Designing a minibinder against tomato STIG1

How can a small helical protein grip a surface that is partly oily and partly charged? This site on Protein STIG1, from Solanum lycopersicum, mixes aromatic rings, prolines and aliphatic side chains with arginines and aspartates. Burying nonpolar surface generally pays, while taking water away from a polar group is costly unless a new partner replaces it.

Target sequence: SVTNHTYSTTNSYTNVALSARKVVFPPPRQLGKDNSDDDDLICKTCKRLSEHRTCCFNYFCVDLFTNRFNCGSCGLVCIVGTRCCGGICVDIKKDNGNCGKCNNVCSPGQNCSFGLCVSA

Starting binder, 79 residues: MTKEEKKKILKKARSYKESLREAYKKTEDEEIKDDLRYLEQQIEFVIKKAKSEKAMEALEYVLKKVEFLMKENKFKLKQ

Folding the sequences together gives this model.
């Protein structure tokens, strides 16, 4: 199912929601089941290069840190206008820590505007 | 899954692939282009391996992601 969360309006830095909204796509039940002889090779080799890679639903080998259609967890899709950076859906048009692309940090005194670091 | 059901899924996949290509030509946003290209490639990946019931279900799953992406970006999907 698809879930939407109501946002907090708190002013606390520890409670600021920096993540964009995400949508969960639950898998078809048969896709996540055993009897996957064709899929064993894919899943067996999936984690060799990176511990961030996982075999989602016994079928798709994805990098959870960068794949916007499986961001941080299988089936978590970043909504339009966001990108998967380090397993978190971020708004690269506004996020000072991921401006324009993941890990592009704006200098002190600058803010991210439309994906560009500009002087505040 | 019947042979007719498989034909319907494959026909939808080919139609959605065309819609993704059309959307790709119409958008100038590079991130949206990347998304469209990625899903087109996922359709092609699953079709090339489509020998089993599991592959057909994987295809349906990818097609649902296509529907989501196209709706969020207000692109038309051909049925």
């Amino acid at each position: 199912s698809v879930t939407n969360h109501t946002y907090s309006t708190t002013n606390s830095y520890t409670n600021v929601a920096l993540s964009a909204r995400k949508v969960v796509f639950p898998p078809p039940r048969q896709l996540g089941k055993d009897n996957s002889d064709d899929d064993d090779l894919i899943c067996k080799t999936c984690k060799r290069l990176s511990e961030h890679r996982t075999c989602c639903f016994n079928y798709f080998c994805v990098d959870l840190f960068t794949n916007r259609f499986n961001c941080g967890s299988c089936g978590l899709v970043c909504i339009v206008g966001t990108r998967c950076c380090g397993g978190i859906c971020v708004d690269i048009k506004k996020d000072n820590g991921n401006c324009g692309k993941c890990n592009n940090v704006c200098s002190p005194g600058q803010n991210c505007s439309f994906g560009l670091c500009v002087s505040a | 899954m019947t042979k007719e059901e498989k034909k319907k899924i494959l026909k939808k996949a080919r139609s959605y692939k065309e819609s993704l290509r059309e959307a790709y030509k119409k958008t100038e946003d590079e991130e949206i282009k990347d998304d469209l290209r990625y899903l087109e490639q996922q359709i092609e990946f699953v079709i090339k391996k489509a020998k089993s019931e599991k592959a057909m279900e994987a295809l349906e799953y990818v097609l649902k992601k296509v529907e989501f992406l196209m709706k969020e970006n207000k692109f038309k999907l051909k049925q």

All structures and outcomes here are computed, and none is measured. Each variant is made from the best design so far and compared with it. Mutations always belong to the binder.

What does D35S+Y38W+K65L do? On binder helix 2, D35 forms salt bridges with target R68 and R83, and Y38 hydrogen-bonds to target N67. Both touch target F69. On helix 3, K65 lies against target F25 and F69.

Prediction: The variant scores above the start, and all three mutations carry forward. S35 gives up the salt bridges, W38 rests on target N67 and F69, and L65 meets the same rings as the lysine. Leucine plausibly suits those rings better than a charged residue, though no single mutation can take the credit.

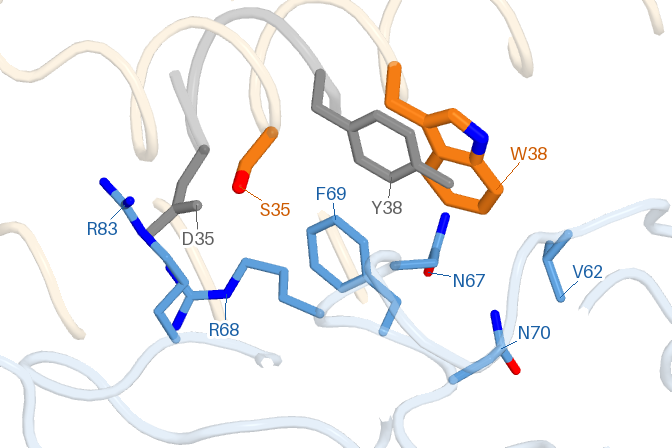
Y38W and D35S near target N67, R68, F69 and R83, with old side chains gray, new ones orange and target residues blue. Dashes in these pictures mark polar contacts in a single prediction; the text counts only contacts that most of the models share.

What about S35D+A55I? S35 touches target R68 and F69, while A55 on helix 3 only grazes target Y59.

Prediction: Predicted binding is essentially unchanged, and neither mutation is kept. D35 regains its salt bridges, and I55 reaches target Y59. Perhaps the charge pairs only repay the cost of shedding water.

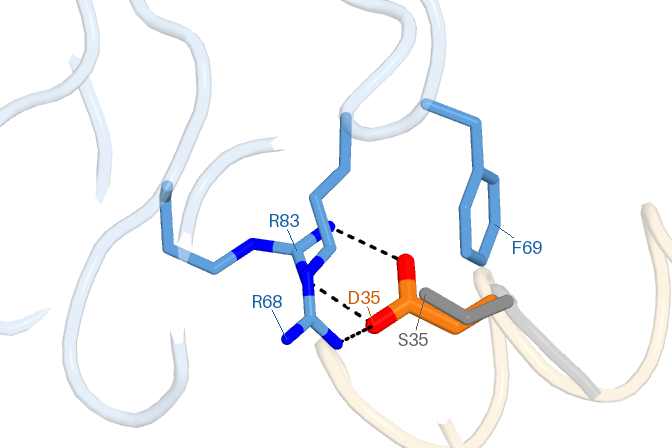
S35D beside target R68, F69 and R83.

How does E31G+K64R compare? E31 on helix 2 leans on target R83, and K64 on helix 3 just brushes target F25.

Prediction: It scores about level and is set aside. G31 nearly loses contact, while R64 lies on target F25 and hydrogen-bonds to the backbone of target P26. A gain may offset a loss, or both may be minor.

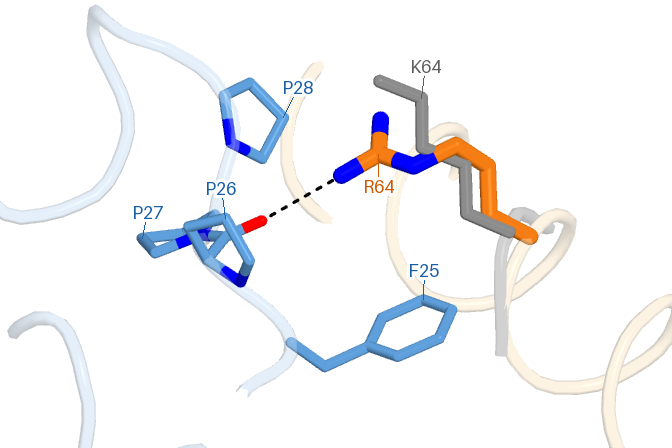
K64R alongside target F25, P26, P27 and P28.

What follows from W38M+E57Q+V62I? W38 contacts target N67 and F69. On helix 3, E57 hydrogen-bonds to the target backbone at Q30 and L31, and V62 touches target F60.

Prediction: Predicted binding is reduced. M38 retains only target F69, Q57 loses the backbone hydrogen bonds, and I62 stays on target F60. Losing the broad ring or those bonds could be responsible, as could the extra bulk at 62.

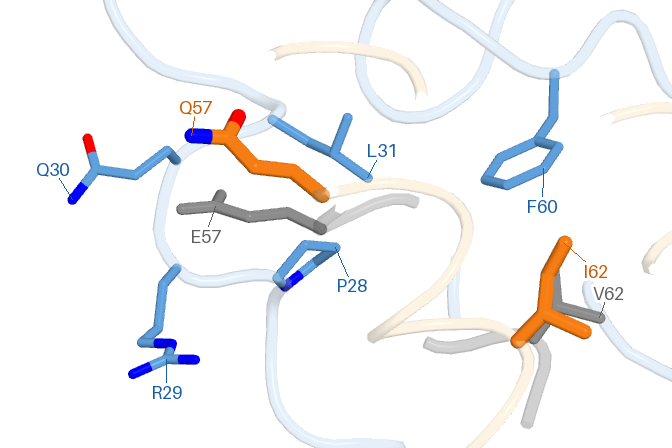
E57Q and V62I with target Q30, L31 and F60.

And E57N+E72Q? Besides its backbone bonds, E57 touches target P28. E72 on helix 3 meets target I79 and V80, hydrogen-bonding to the latter's backbone.

Prediction: The pair is computed to be slightly favorable and joins the best design so far. N57 sits against target R29 and L31, Q72 preserves the glutamate's contacts, and binder W38 and Q42 now reach target F60. A neutral amide may be easier to place beside nonpolar residues, but the cause of this small gain is uncertain.

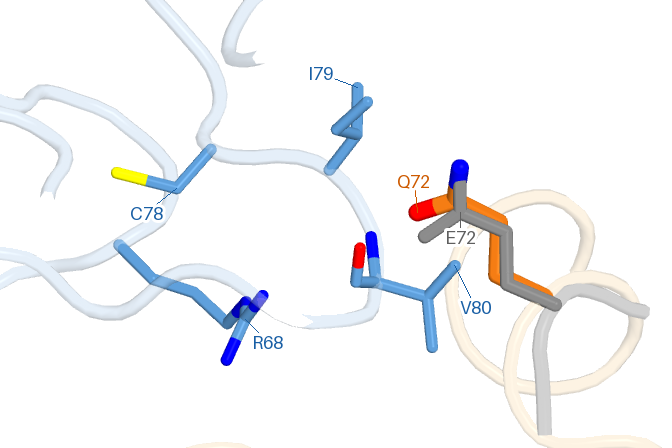
E72Q near target R68, I79 and V80.

What happens with S35V+Y61M+K64V? S35 adjoins target R68 and F69, and K64 touches target F25. Y61 on helix 3 nestles among target F25, P26, P27, P28, F57 and F60, with a hydrogen bond to the F25 backbone.

Prediction: The variant scores far below the best design so far. It cannot be placed reliably on the target, so its contacts are unknown. Aromatic rings stack well on prolines, making the lost tyrosine one suspect.

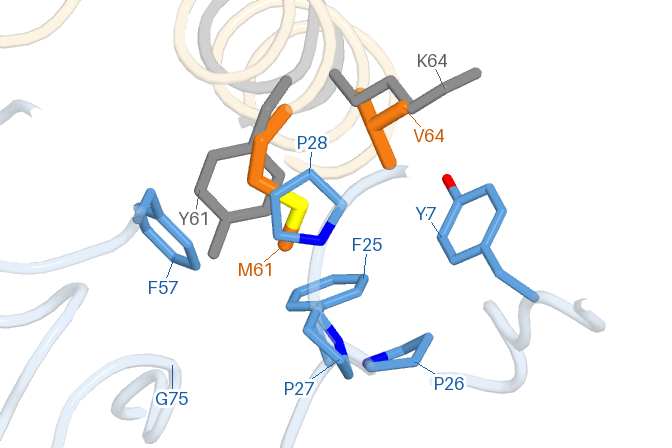
Y61M and K64V with target F25, P27, P28 and F57.

How does S35V+N57E fare? S35 contacts target R68 and F69, and N57 contacts target R29 and L31.

Prediction: Predicted binding is greatly reduced, again without a trustworthy arrangement. Since glutamate at 57 is tolerated in earlier designs, suspicion falls on V35, whose branched side chain may fit poorly where serine and aspartate both fit. The previous loss therefore cannot be pinned on Y61M.

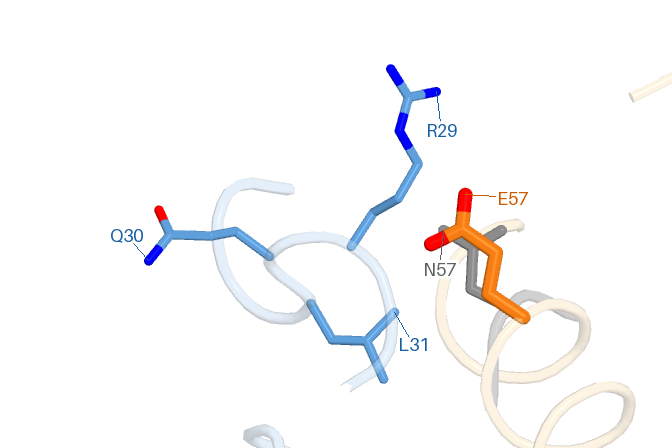
N57E beside target R29, Q30 and L31.

What would D29W+L39I+Q42M change? D29, in a binder loop, pairs with target R83. On helix 2, L39 touches target F69 and Q42 touches target F60.

Prediction: The combination is computed to be strongly unfavorable. W29 trades the salt bridge for contacts with target I92, K93, F114 and G115. I39 and M42 keep their partners, but binder S35 leaves target F69 and W38 leaves target F60. New peripheral packing may come at the expense of the central fit.

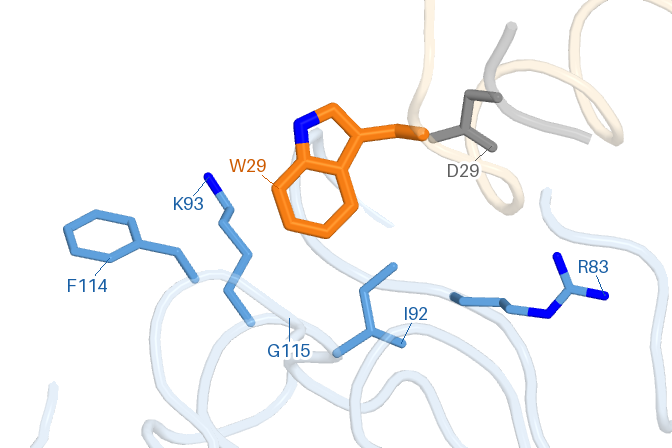
D29W among target R83, I92, K93 and F114.

What about D29E+F45L+N57L? D29 pairs with target R83, F45 on helix 2 rests on target I42, and N57 meets target R29 and L31.

Prediction: Predicted binding hardly moves, and nothing carries forward. E29 pairs with target K93 instead, L45 has no lasting contact, and L57 lies along target R29 to L31. Binder D34 picks up target R83, suggesting that these charge pairs can substitute for one another.

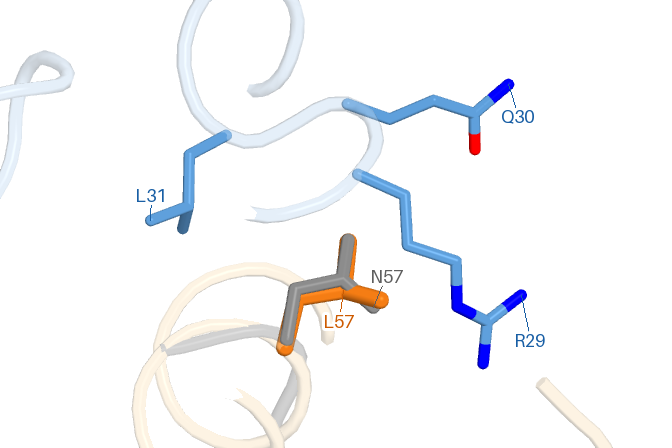
N57L alongside target R29, Q30 and L31.

Where does E31Q+Q42V+Y61M land? E31 forms a salt bridge with target R68, Q42 touches target F60, and Y61 sits among the target's prolines and phenylalanines.

Prediction: It is predicted to weaken binding greatly. No dependable complex emerges, so contacts cannot explain the result. Y61M again accompanies a large loss, though either companion could contribute.

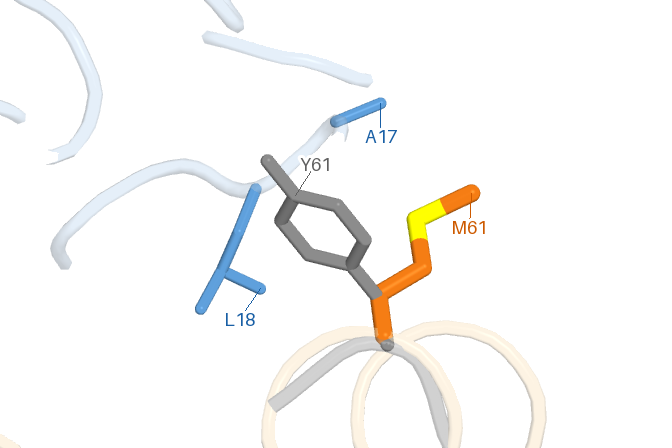
Y61M near target A17 and L18, with the old binder overlaid on the new pose.

What comes of W38L+K54Q+Y61A? W38 covers target F60, V62 and F69. K54 on helix 3 pairs with target D40 and hydrogen-bonds to the backbone of target N58. Y61 occupies its ring-lined niche.

Prediction: This variant also scores far below the best design so far, and its placement is uncertain. Removing two large rings and a charge probably sacrifices both packing and polar attraction.

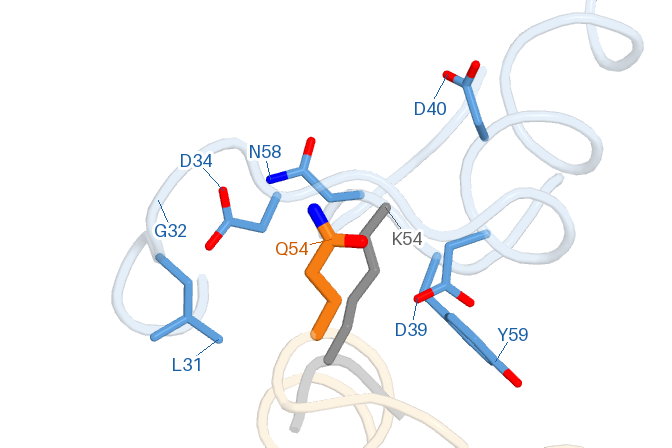
K54Q with target D39, D40, N58 and Y59.

How about Q42V+Q72W? Q42 lies on target F60, while Q72 meets target I79 and V80 and bonds to the V80 backbone.

Prediction: Predicted binding is sharply reduced. V42 still touches target F60. W72 reaches target T6, Y7 and V80 but lacks the hydrogen bond. That loss may matter, as may valine's poor fit to helices, since both variants containing Q42V fall steeply.

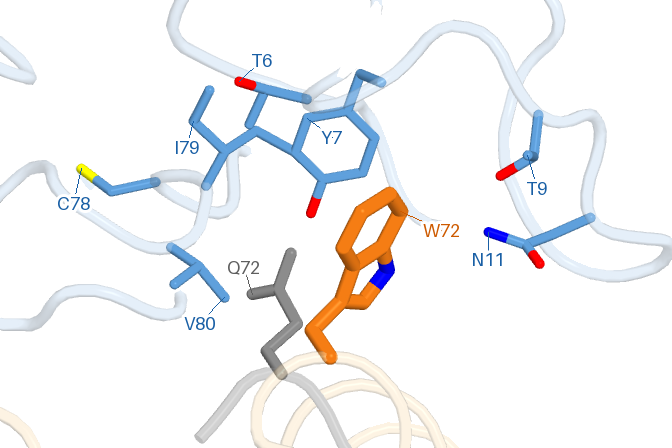
Q72W near target T6, Y7, I79 and V80.

What does Y61V+F68V+L69Y do along helix 3? Y61 contacts the target's proline loop, F68 lies on target V23, F25 and V77, and L69 touches target F69.

Prediction: The set is computed to be unfavorable. The binder shifts, placing V61 by target A20 and F57, V68 by target Y13 and V16, and Y69 on target R68 and F69. The valines seem too small to hold the places the rings occupy.

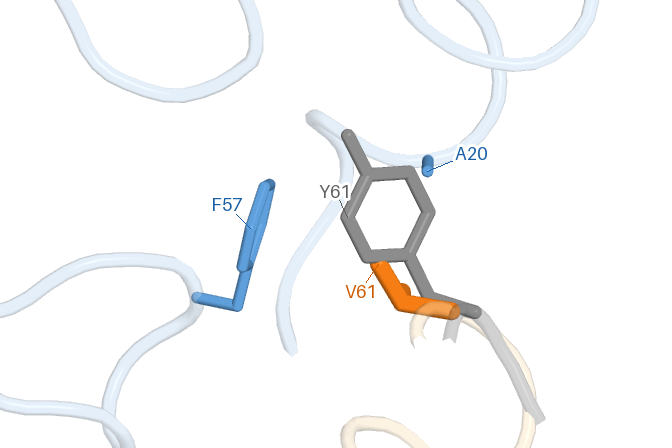
Y61V with target A20 and F57, the old binder superimposed on the new pose.

And E31S+N57E+Y61W? E31 touches target R68 and R83, N57 touches target R29 and L31, and Y61 both lies against and hydrogen-bonds to target F25.

Prediction: These mutations are predicted to weaken binding. S31 keeps only target R83, and E57 bonds to the backbone of target L31. W61 bonds to the target backbone at F25 and P26 but no longer packs against either. Ring shape may matter more than added hydrogen bonds, although Y61W is not isolated.

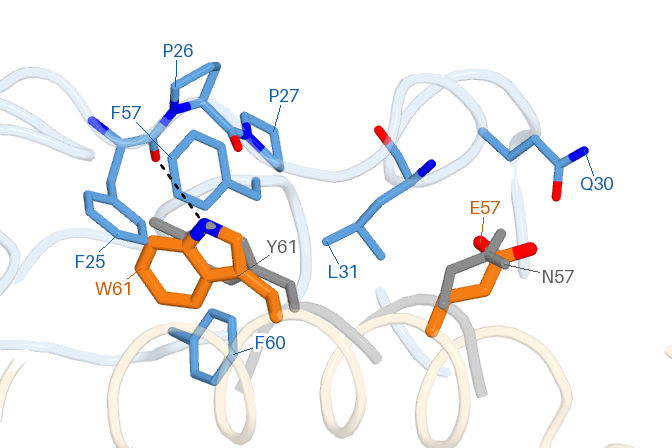
Y61W and N57E with target F25, P26, L31 and F60.

What is the effect of F45W+A58L? F45 contacts target I42, and A58 on helix 3 faces target Y59 and F60.

Prediction: The pair is computed to be roughly neutral and is not retained. W45 rests on and hydrogen-bonds to target Y59, and L58 adds target P28. Binder E31 and S35 meanwhile lose target R68, which may cancel the gains.

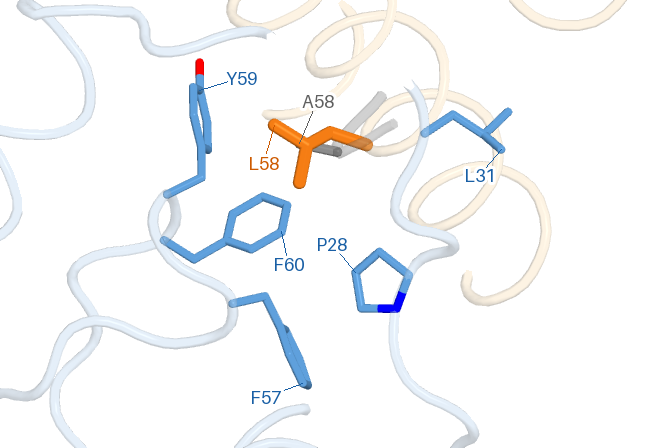
A58L among target P28, Y59 and F60.

How does W38V+F45H turn out? W38 spans target F60, V62 and F69, and F45 meets target I42.

Prediction: Predicted binding is greatly reduced. The binder moves, V38 retains only target F69, and H45 scarcely reaches target Y59. Because other replacements at 45 appear in neutral variants, losing tryptophan is the likelier cause, though histidine may carry its own cost.

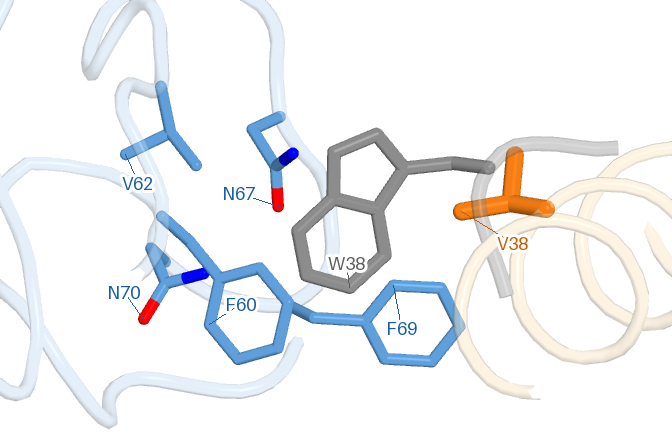
W38V beside target F60, V62 and F69.

What happens with E31G+V46L+K64R? E31 pairs with target R68 and touches target R83, V46 on helix 2 skims target Y59, and K64 rests on target F25.

Prediction: Predicted binding is improved, and all three mutations are kept. G31 loses the salt bridge, L46 settles on target Y59, and R64 adds hydrogen bonds to the target backbone at P26 and P27. Binder K49 also pairs with target D39. The earlier neutral result for E31G+K64R points to leucine's longer reach, although that comparison uses a slightly different parent.

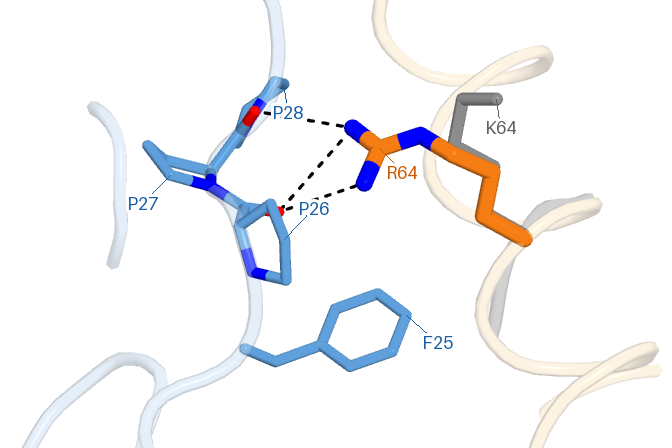
K64R with target F25, P26, P27 and P28.

This variant is the best overall and scores far above the start. It carries E31G+D35S+Y38W+V46L+E57N+K64R+K65L+E72Q.

Final sequence: MTKEEKKKILKKARSYKESLREAYKKTEDEGIKDSLRWLEQQIEFLIKKAKSEKAMNALEYVLRLVEFLMKQNKFKLKQ

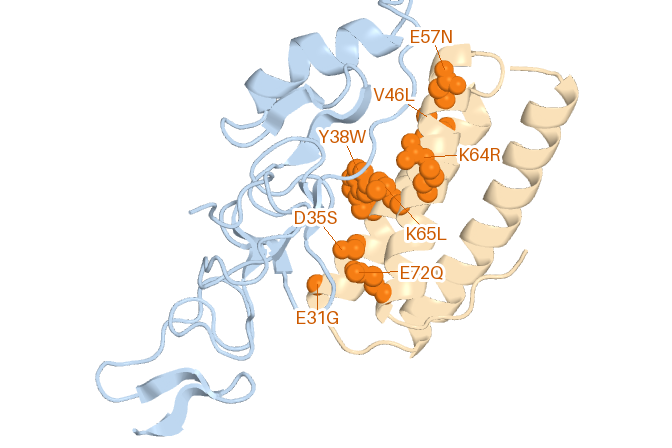
The final complex, with the target pale blue, the binder pale orange and side chains that differ from the start as orange spheres.

So what does STIG1 want from a binder? The predictions favor two helices presenting a fitted nonpolar face to its aromatic residues. On helix 2, that means a broad ring at 38 over target F60, V62 and F69, with leucines at 39 and 46 against target F69 and Y59. On helix 3, it means tyrosine at 61 against the target's proline loop, phenylalanine at 68 by target V23, F25 and V77, and aliphatic side chains at 62, 65 and 69.

Around this core, the favored design uses polar groups that reach the target backbone, namely arginine at 64 and glutamine at 72, along with small polar residues at 35 and 57. Salt bridges to target R68 and R83 appear dispensable.

The predictions argue against shrinking W38, replacing Y61, placing valine at 35 or 42, or putting tryptophan at 29 or 72. Each warning is an inference from mutations made in combination, but together they suggest that extra contacts help only when the aromatic core stays seated.